# Shaping a helical minibinder against FlgN

The target is FlgN, a flagellar export chaperone from an Ignavibacteriota bacterium.

Target sequence: MKLEKLIAVLDKQEDNLKKLLQSVLEKQTALVNGKSDLIKESVSKEEKILLAVQLTEETRLKVMEDLFVEFKIENKRYKLEVLVENLTGKINKNILENISLSERRIKITIREIQKINHQNMVLIQQSRSIINDTITAVLNSKHRSIVDRKG

The starting binder has 86 residues: LDDDDDDDDDDDDNNEDRPPILKVLQRPASKGYRDKILKIIKKNPGGDPDDVVKAIKEIDQVLQDAELQSKNTKLFLKVMGILPFL

The two are predicted to dock like this:
Amino acid sequence: MKLEKLIAVLDKQEDNLKKLLQSVLEKQTALVNGKSDLIKESVSKEEKILLAVQLTEETRLKVMEDLFVEFKIENKRYKLEVLVENLTGKINKNILENISLSERRIKITIREIQKINHQNMVLIQQSRSIINDTITAVLNSKHRSIVDRKG
Amino acid sequence: LDDDDDDDDDDDDNNEDRPPILKVLQRPASKGYRDKILKIIKKNPGGDPDDVVKAIKEIDQVLQDAELQSKNTKLFLKVMGILPFL
Repeated sequence: MKLEKLIAVLDKQEDNLKKLLQSVLEKQTALVNGKSDLIKESVSKEEKILLAVQLTEETRLKVMEDLFVEFKIENKRYKLEVLVENLTGKINKNILENISLSERRIKITIREIQKINHQNMVLIQQSRSIINDTITAVLNSKHRSIVDRKG
Repeated sequence: LDDDDDDDDDDDDNNEDRPPILKVLQRPASKGYRDKILKIIKKNPGGDPDDVVKAIKEIDQVLQDAELQSKNTKLFLKVMGILPFL
């Protein structure tokens, strides 16, 4: 049954997104500590989890398209809110409430991931700036050491 | 002939374009990398600066890969952040 499949896909996506949140938090710790091996591990984990999020979203959209056709919903945007509105009074209220609650939890988790990911991007940009300035300073010290006596 | 004036006077804290290693490593955001960079420098005492630069560039490559992944996550979540409105 297509509504049961939608709920299962939403539950899988919530799980994926919780794992992605944990991955970006682990990445932040690795970045702060400057632990290259842990950064590499967290990047690999983040990539795999993001792929799972992407594939699950593709599945959700296919299930939503089928539901929109079945219930003759004339909207090209497969929004959970639009589905719930169009099925109100036609489908069990508890099922629709579960979909709406799952949407809310997903949105909250996405916002948390976005916050941490932004912090990580700032940390990386700052760290790379310092690394590049350090390289420049090392190269300038080599040159200055050669000529530091000026004789 | 002012041979004495160009030894390390350019290394003071006023040279923002080419900061000395110590000035760069004292930046607050560098704490996580300060110990790592200092270990690389200690591992090559009096060693070839090119070897030090190579080791530090390897750290930058790790950060480049991490940045690319964060950008990919940002781009996808921007679309997913629209999901409740899709």

The site is mostly helical. One side runs along the target's Asn117 to Lys142, mixing polar residues with exposed leucines, isoleucines and valines, and the other includes Lys27 to Arg60. The binder meets it with two helices, and each candidate makes one change to the current lead. All structures and outcomes here come from computation, not from experiment.

## The first helix and the middle of the second

P28K replaces a proline in the binder's first helix that has no stable contact with the target. The predicted binding verdict on P28K: improved. Lys28 rests on the target's Val32, while the binder's Leu25 gains Gln28 and Val32, and its Leu22 gains Gln119. The binder's Arg27 loses its salt bridge to target Asp133, and its Ser30 leaves Ile130. Proline strains a helix, so its removal may matter more than the lysine itself, letting this segment settle into a new position. This candidate becomes the current lead.

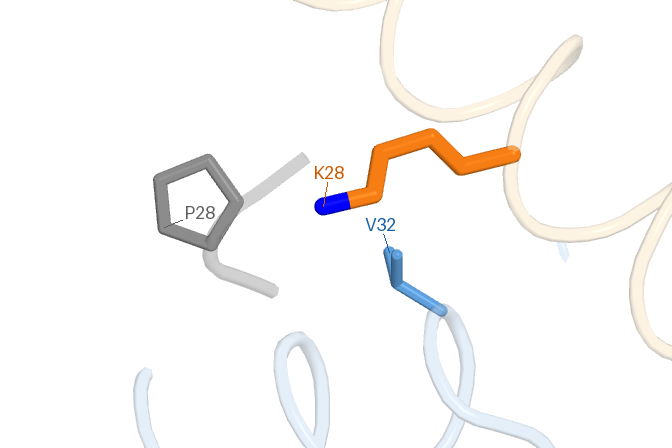
P28K beside target Val32, with the old binder laid onto the new pose, the old side chain in gray, the new one in orange and target residues in blue. The close-ups each come from a single predicted structure, whose polar contacts are dashed; the text follows the consensus of the predictions, so the two can differ.

E67M changes a second-helix glutamate that lies against the target's Ile124 and forms a salt bridge with Arg128. The E67M variant is predicted to bind about as well as the current lead. Methionine gives up the charge pair and spreads over target Met121, Ile124 and Gln125, while the binder's Ile82 and Phe85 lose contacts farther along. The salt bridge appears dispensable when another long side chain covers Ile124. The change is not kept.

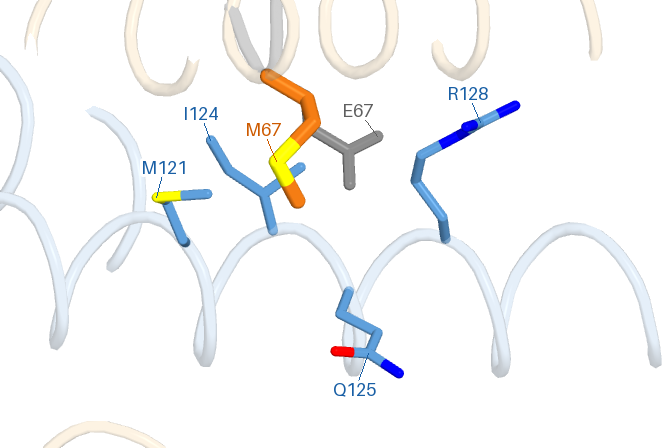
E67M with target Met121, Ile124, Gln125 and Arg128.

Q26W alters a glutamine that sits on the target's Val122, Leu123 and Gln126, with side-chain and backbone hydrogen bonds to Gln126. In a word, the prediction for Q26W is worse. Tryptophan keeps only a packing contact with Gln126. The rigid ring probably cannot match a slim amide that both covers nonpolar surface and makes hydrogen bonds, so Gln26 stays.

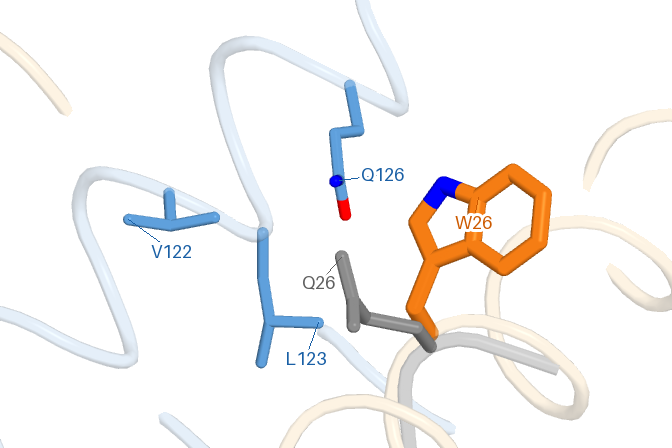
Q26W with target Val122, Leu123 and Gln126.

L63Y enlarges a leucine that rests against the target's Ser127 and Arg128. The computed call on L63Y: worse. Tyrosine reaches further, adding target Leu31, Ile39, Ile124 and Ile131. However, the binder's Tyr33 moves off Gly34 and Ser127 onto Ile130, which the binder's Arg34 no longer touches. The new ring seems to crowd the first helix out of place, a cost that its extra contacts do not repay. Leu63 stays.

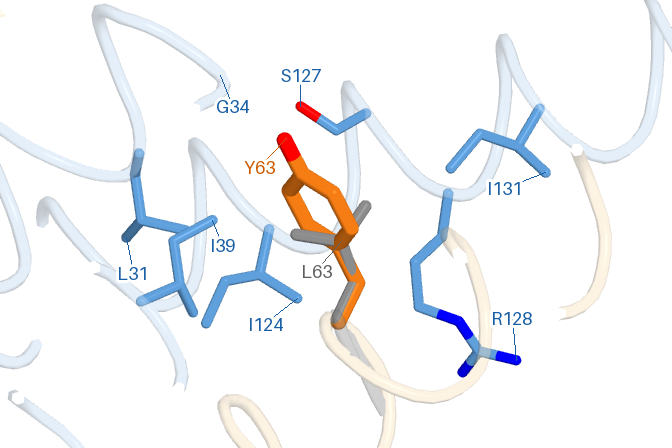
L63Y among target Leu31, Gly34, Ile39, Ile124, Ser127, Arg128 and Ile131.

## Along the second helix

P49T replaces a proline at the start of the second helix, next to the target's Lys142. Following P49T, modelled binding is essentially unaltered. Threonine keeps Lys142 and also touches Val138. Both residues suit the beginning of a helix, and a small addition at this edge probably counts for little. The change is not kept.

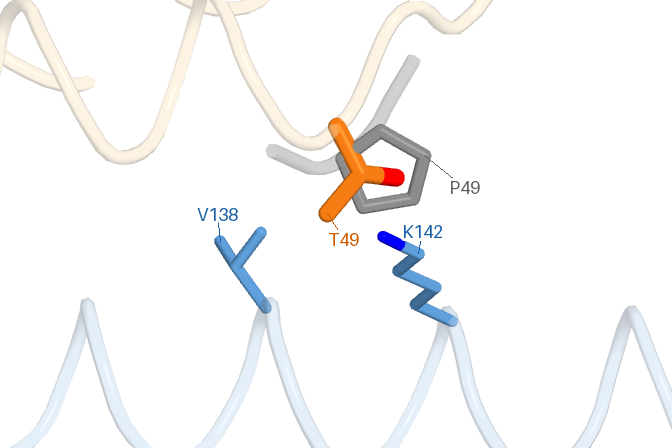
P49T with target Val138 and Lys142.

K54A shortens a lysine that makes no lasting contact with the target. The predicted binding verdict: steady. Alanine makes none either, and since both residues are comfortable in a helix, there is likely little to gain or lose. The lead keeps Lys54.

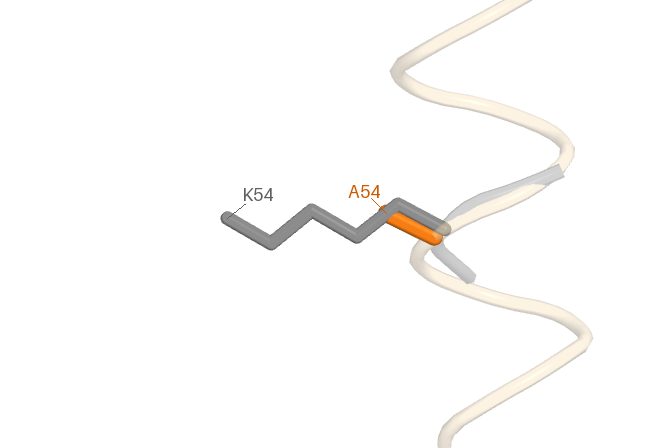
K54A, with no target residue near enough to be drawn.

V62D puts a negative charge in place of a valine lying on the target's Ser36, Ile39 and Lys40. The V62D variant is expected to bind about as well as the current lead. Aspartate loses Ile39 but hydrogen-bonds to Ser36 and forms a salt bridge with Lys40; some contacts at the binder's C-terminal end also drop away. This patch offers both polar and nonpolar partners, so one kind of contact may simply replace the other. Val62 stays.

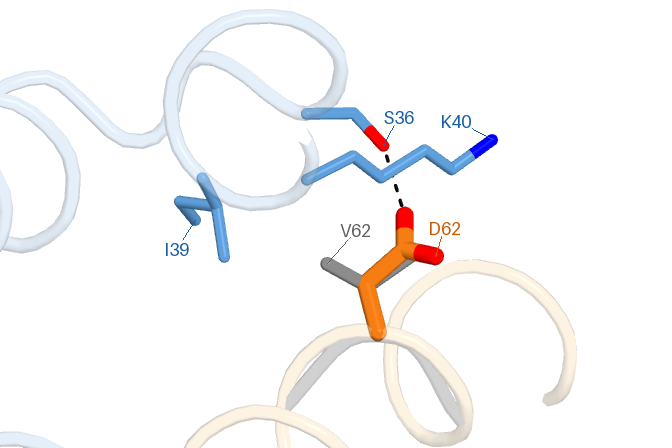
V62D with target Ser36, Ile39 and Lys40.

F85R changes the binder's penultimate residue, whose backbone hydrogen-bonds to the target's Arg60. Summed up in a word, the prediction is neutral. Arginine keeps that bond and leans on target Leu61, while the binder's Leu86 picks up Arg60 and Leu80. A backbone bond does not need a particular side chain, which may explain the tolerance. The change is not kept.

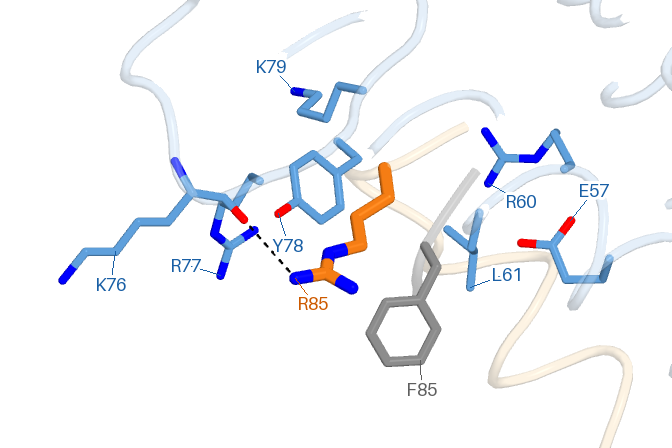
F85R near target Glu57, Arg60, Leu61 and Lys76 to Lys79.

## Around the target's Gln119 to Arg128

L22T shrinks a first-helix leucine that covers the target's Gln119, Val122 and Leu123. The computed call: worse. Threonine reaches only Val122, and the binder's Gln26 loses a hydrogen bond to target Gln126. A short, polar, beta-branched residue probably covers this patch poorly and supports the helix less well, weakening its neighbour one turn along. Leu22 stays.

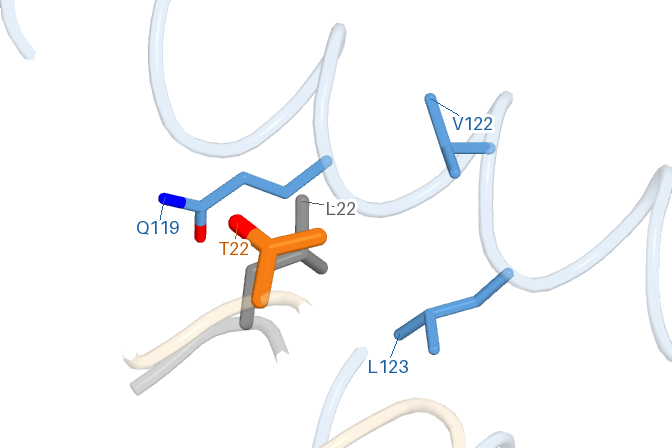
L22T with target Gln119, Val122 and Leu123.

E67Q removes the charge from the glutamate that touches the target's Ile124 and pairs with Arg128. With E67Q, predicted binding is about unchanged. Glutamine still lies on Ile124 and now meets Arg128 through a hydrogen bond, though the binder's Ile82 and Phe85 again lose contacts. Together with the methionine result, this suggests that position 67 does not need a charge. The lead keeps its glutamate.

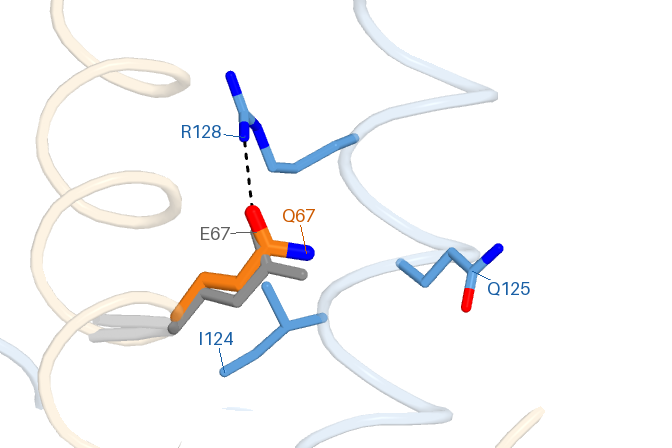
E67Q with target Ile124, Gln125 and Arg128.

## Facing the target's Ser36 to Glu47

Q69R alters a glutamine lying across the target's Val43, Glu46 and Glu47. The modelled binding verdict: steady. Arginine keeps these neighbours and adds a salt bridge to Glu47. The charges match, but a salt bridge near solvent often gains little once the cost of shedding water is paid, which may be the case here. The change is not kept.

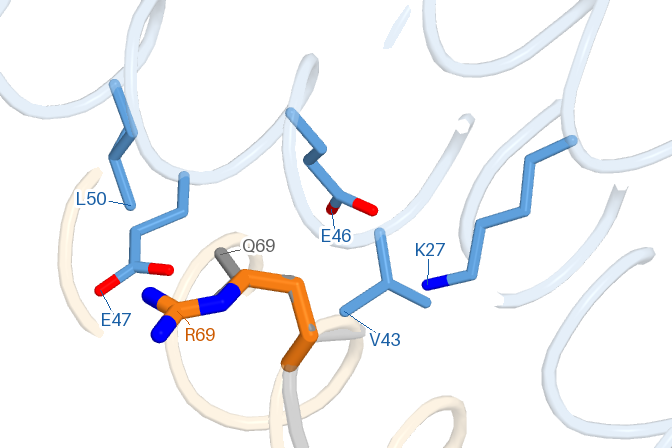
Q69R with target Lys27, Val43, Glu46, Glu47 and Leu50.

I59V trims an isoleucine that rests on the target's Ile131. The I59V variant is predicted to bind about as well as the current lead. Valine only grazes Ser36 and Ile131, while the binder's Leu63 gains target Ile124. That added packing may offset the small loss. Ile59 stays.

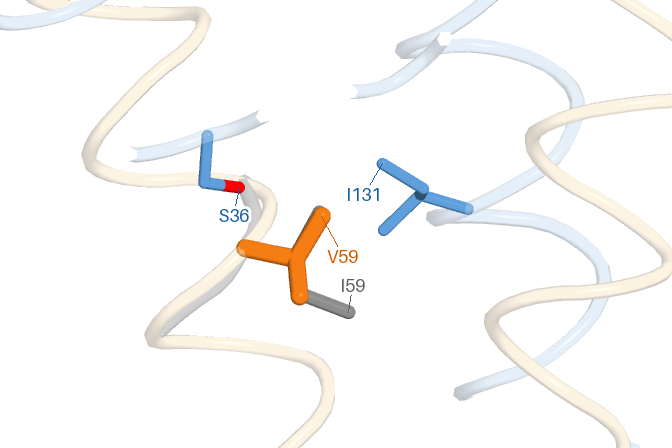
I59V with target Ser36 and Ile131.

## The first helix across the site

R34Y swaps out an arginine that lies against the target's Ile130. In a word, the computed outcome is neutral. Tyrosine covers the same residue, and the binder's Ile37 loses touch with target Ile131. Either an arginine's carbon chain or an aromatic ring seems to give Ile130 enough cover. The change is not kept.

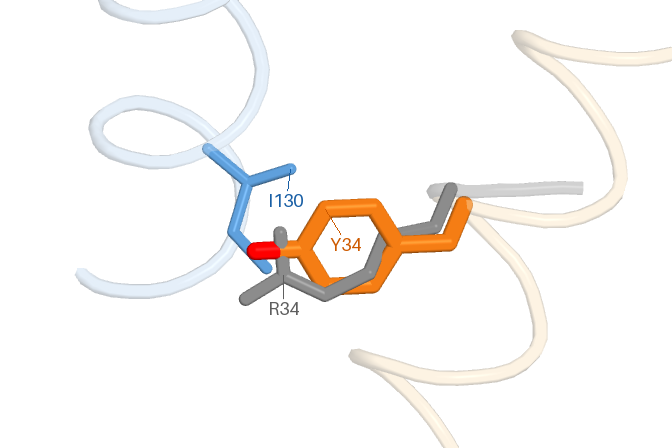
R34Y with target Ile130.

I21L changes an isoleucine that, in the current lead, only brushes the target's Gln119. The predicted call: no difference. Leucine makes no stable contact, although the binder's Ala29 now touches target Val32. Position 21 probably lies too far out for so mild a swap to matter, and Ile21 stays.

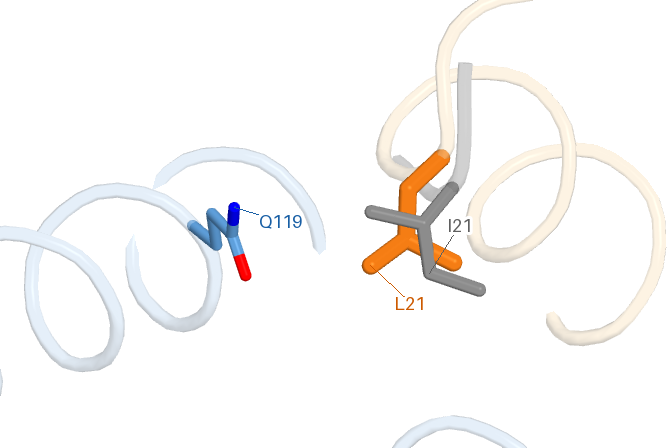
I21L near target Gln119.

Y33K replaces a tyrosine that spans the target's Gly34, Ser127 and Ile131. Following Y33K, modelled binding is reduced. Lysine retains only Ile131. The binder's Gln26 also loses a hydrogen bond to Gln126, its Ile37 leaves Ile131, and its distant Ile82 leaves Gln13. The broad ring likely bridges two parts of the target and steadies the first helix in a way that a thin, charged chain cannot. Tyr33 stays.

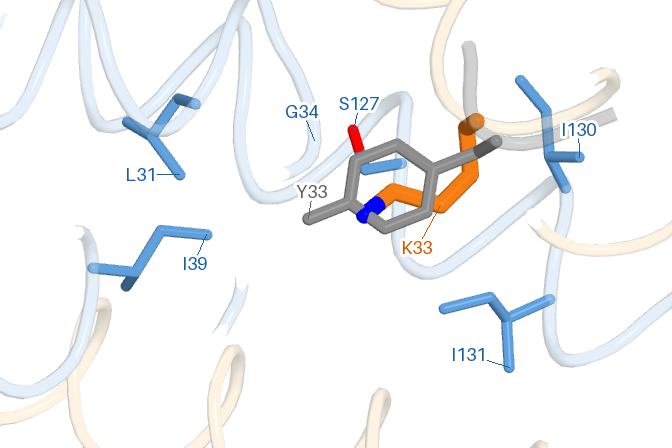
Y33K among target Leu31, Gly34, Ile39, Ser127, Ile130 and Ile131.

## Beside the target's Ile131 to Ile135

K57R exchanges one basic residue for another, where the lysine lies against the target's Ile135. The predicted binding verdict: steady. Arginine makes the same contact, presumably through the carbon chain that both residues offer. The change is not kept.

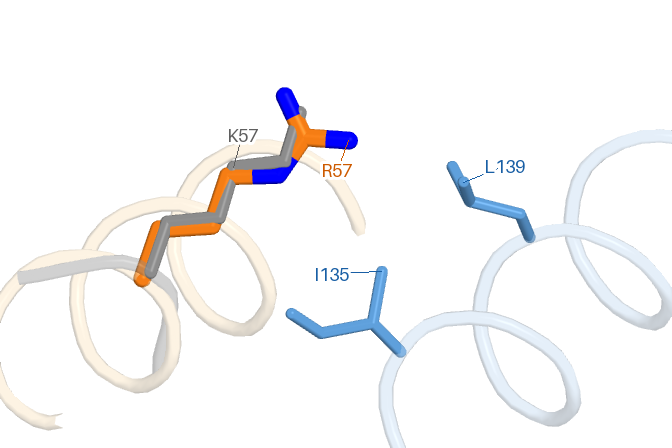
K57R with target Ile135 and Leu139.

I56L reshapes an isoleucine that sits on the target's Ile131 and Ile135. The I56L variant is predicted to bind the target better. Leucine keeps both and also reaches Thr134, while the binder's Lys57 comes away from Ile135 and its Asp60 from Ile131. Leucine is the same size but branches farther from the backbone, which probably fits this largely nonpolar patch more closely and also favors the helix. This candidate becomes the current lead, with P28K retained.

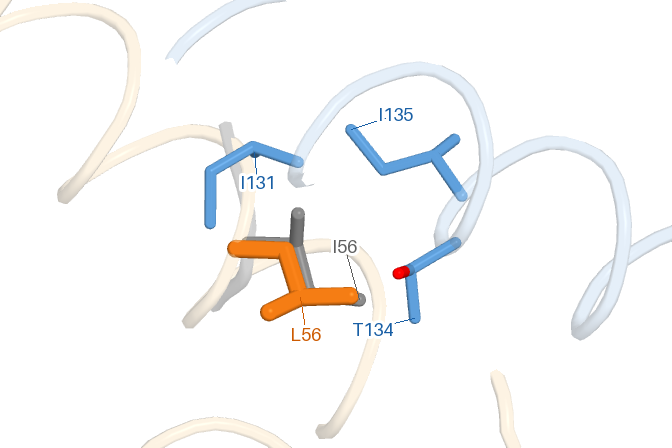
I56L with target Ile131, Thr134 and Ile135.

## Beside the target's Val32

A29S adds a hydroxyl to a first-helix alanine that touches the target's Val32. Put in a word, the prediction is worse. Serine leaves Val32 and hydrogen-bonds to target Gln126, while the binder's Leu22 loses Gln119 and Val122, and its Leu25 loses Gln28. The new bond may draw the helix away from its nonpolar contacts, and serine is also a poorer helix former. Ala29 stays.

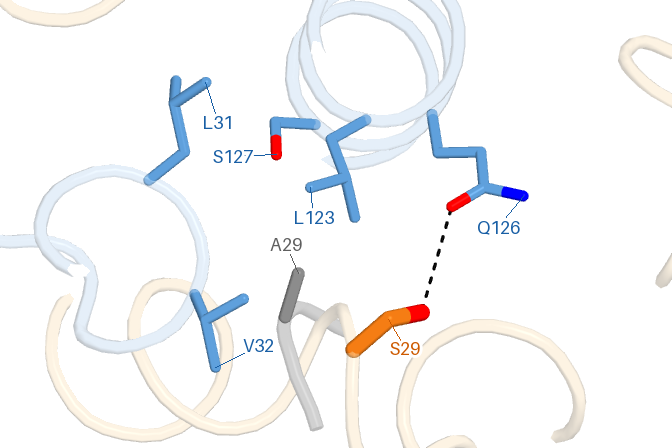
A29S among target Leu31, Val32, Leu123, Gln126 and Ser127.

## The whole interface

The best design carries P28K and I56L. It is predicted to bind far better than the starting binder, and its modelled interface is a confident one.

Final sequence: LDDDDDDDDDDDDNNEDRPPILKVLQRKASKGYRDKILKIIKKNPGGDPDDVVKALKEIDQVLQDAELQSKNTKLFLKVMGILPFL

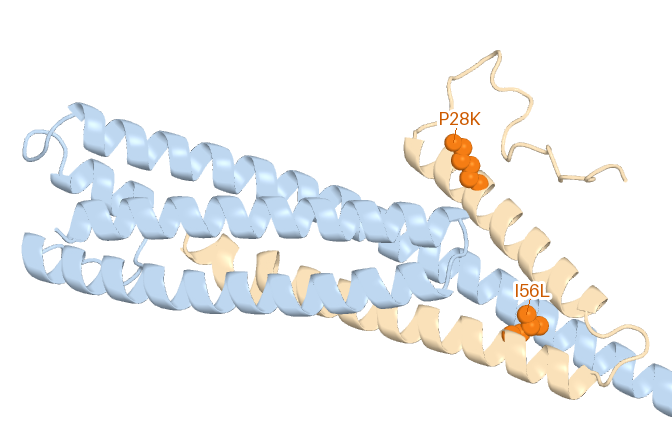
The final complex, with the target in pale blue, the binder in pale orange and the side chains that differ from the start as orange spheres.

The predictions favor a first helix that lies snugly between the target's Val32 and its Gln119 to Ile131 stretch. On the binder, that means a leucine-sized hydrophobe at 22, glutamine at 26 to hydrogen-bond with target Gln126, lysine over proline at 28, a small nonpolar residue at 29 and an aromatic ring at 33.

On the second helix, they favor leucine at 56 against target Ile131, Thr134 and Ile135, and leucine over tyrosine at 63. The model also has the binder's Asp50 and Asp60 paired with target Lys142 and Arg128, its Ser70 and Thr73 hydrogen-bonded to the target, and its Phe76, Leu77 and Ile82 packed farther along, though no candidate tests these. Binder positions 21, 34, 49, 54, 57, 59, 62, 67, 69 and 85 tolerate the changes tried.

The predictions argue against bulky rings at 26 and 63, and against polar or charged replacements that give up packing at 22, 29 and 33. New salt bridges at 62 and 69 bring no predicted gain, and extra contacts are best avoided when they displace a well-seated neighbour.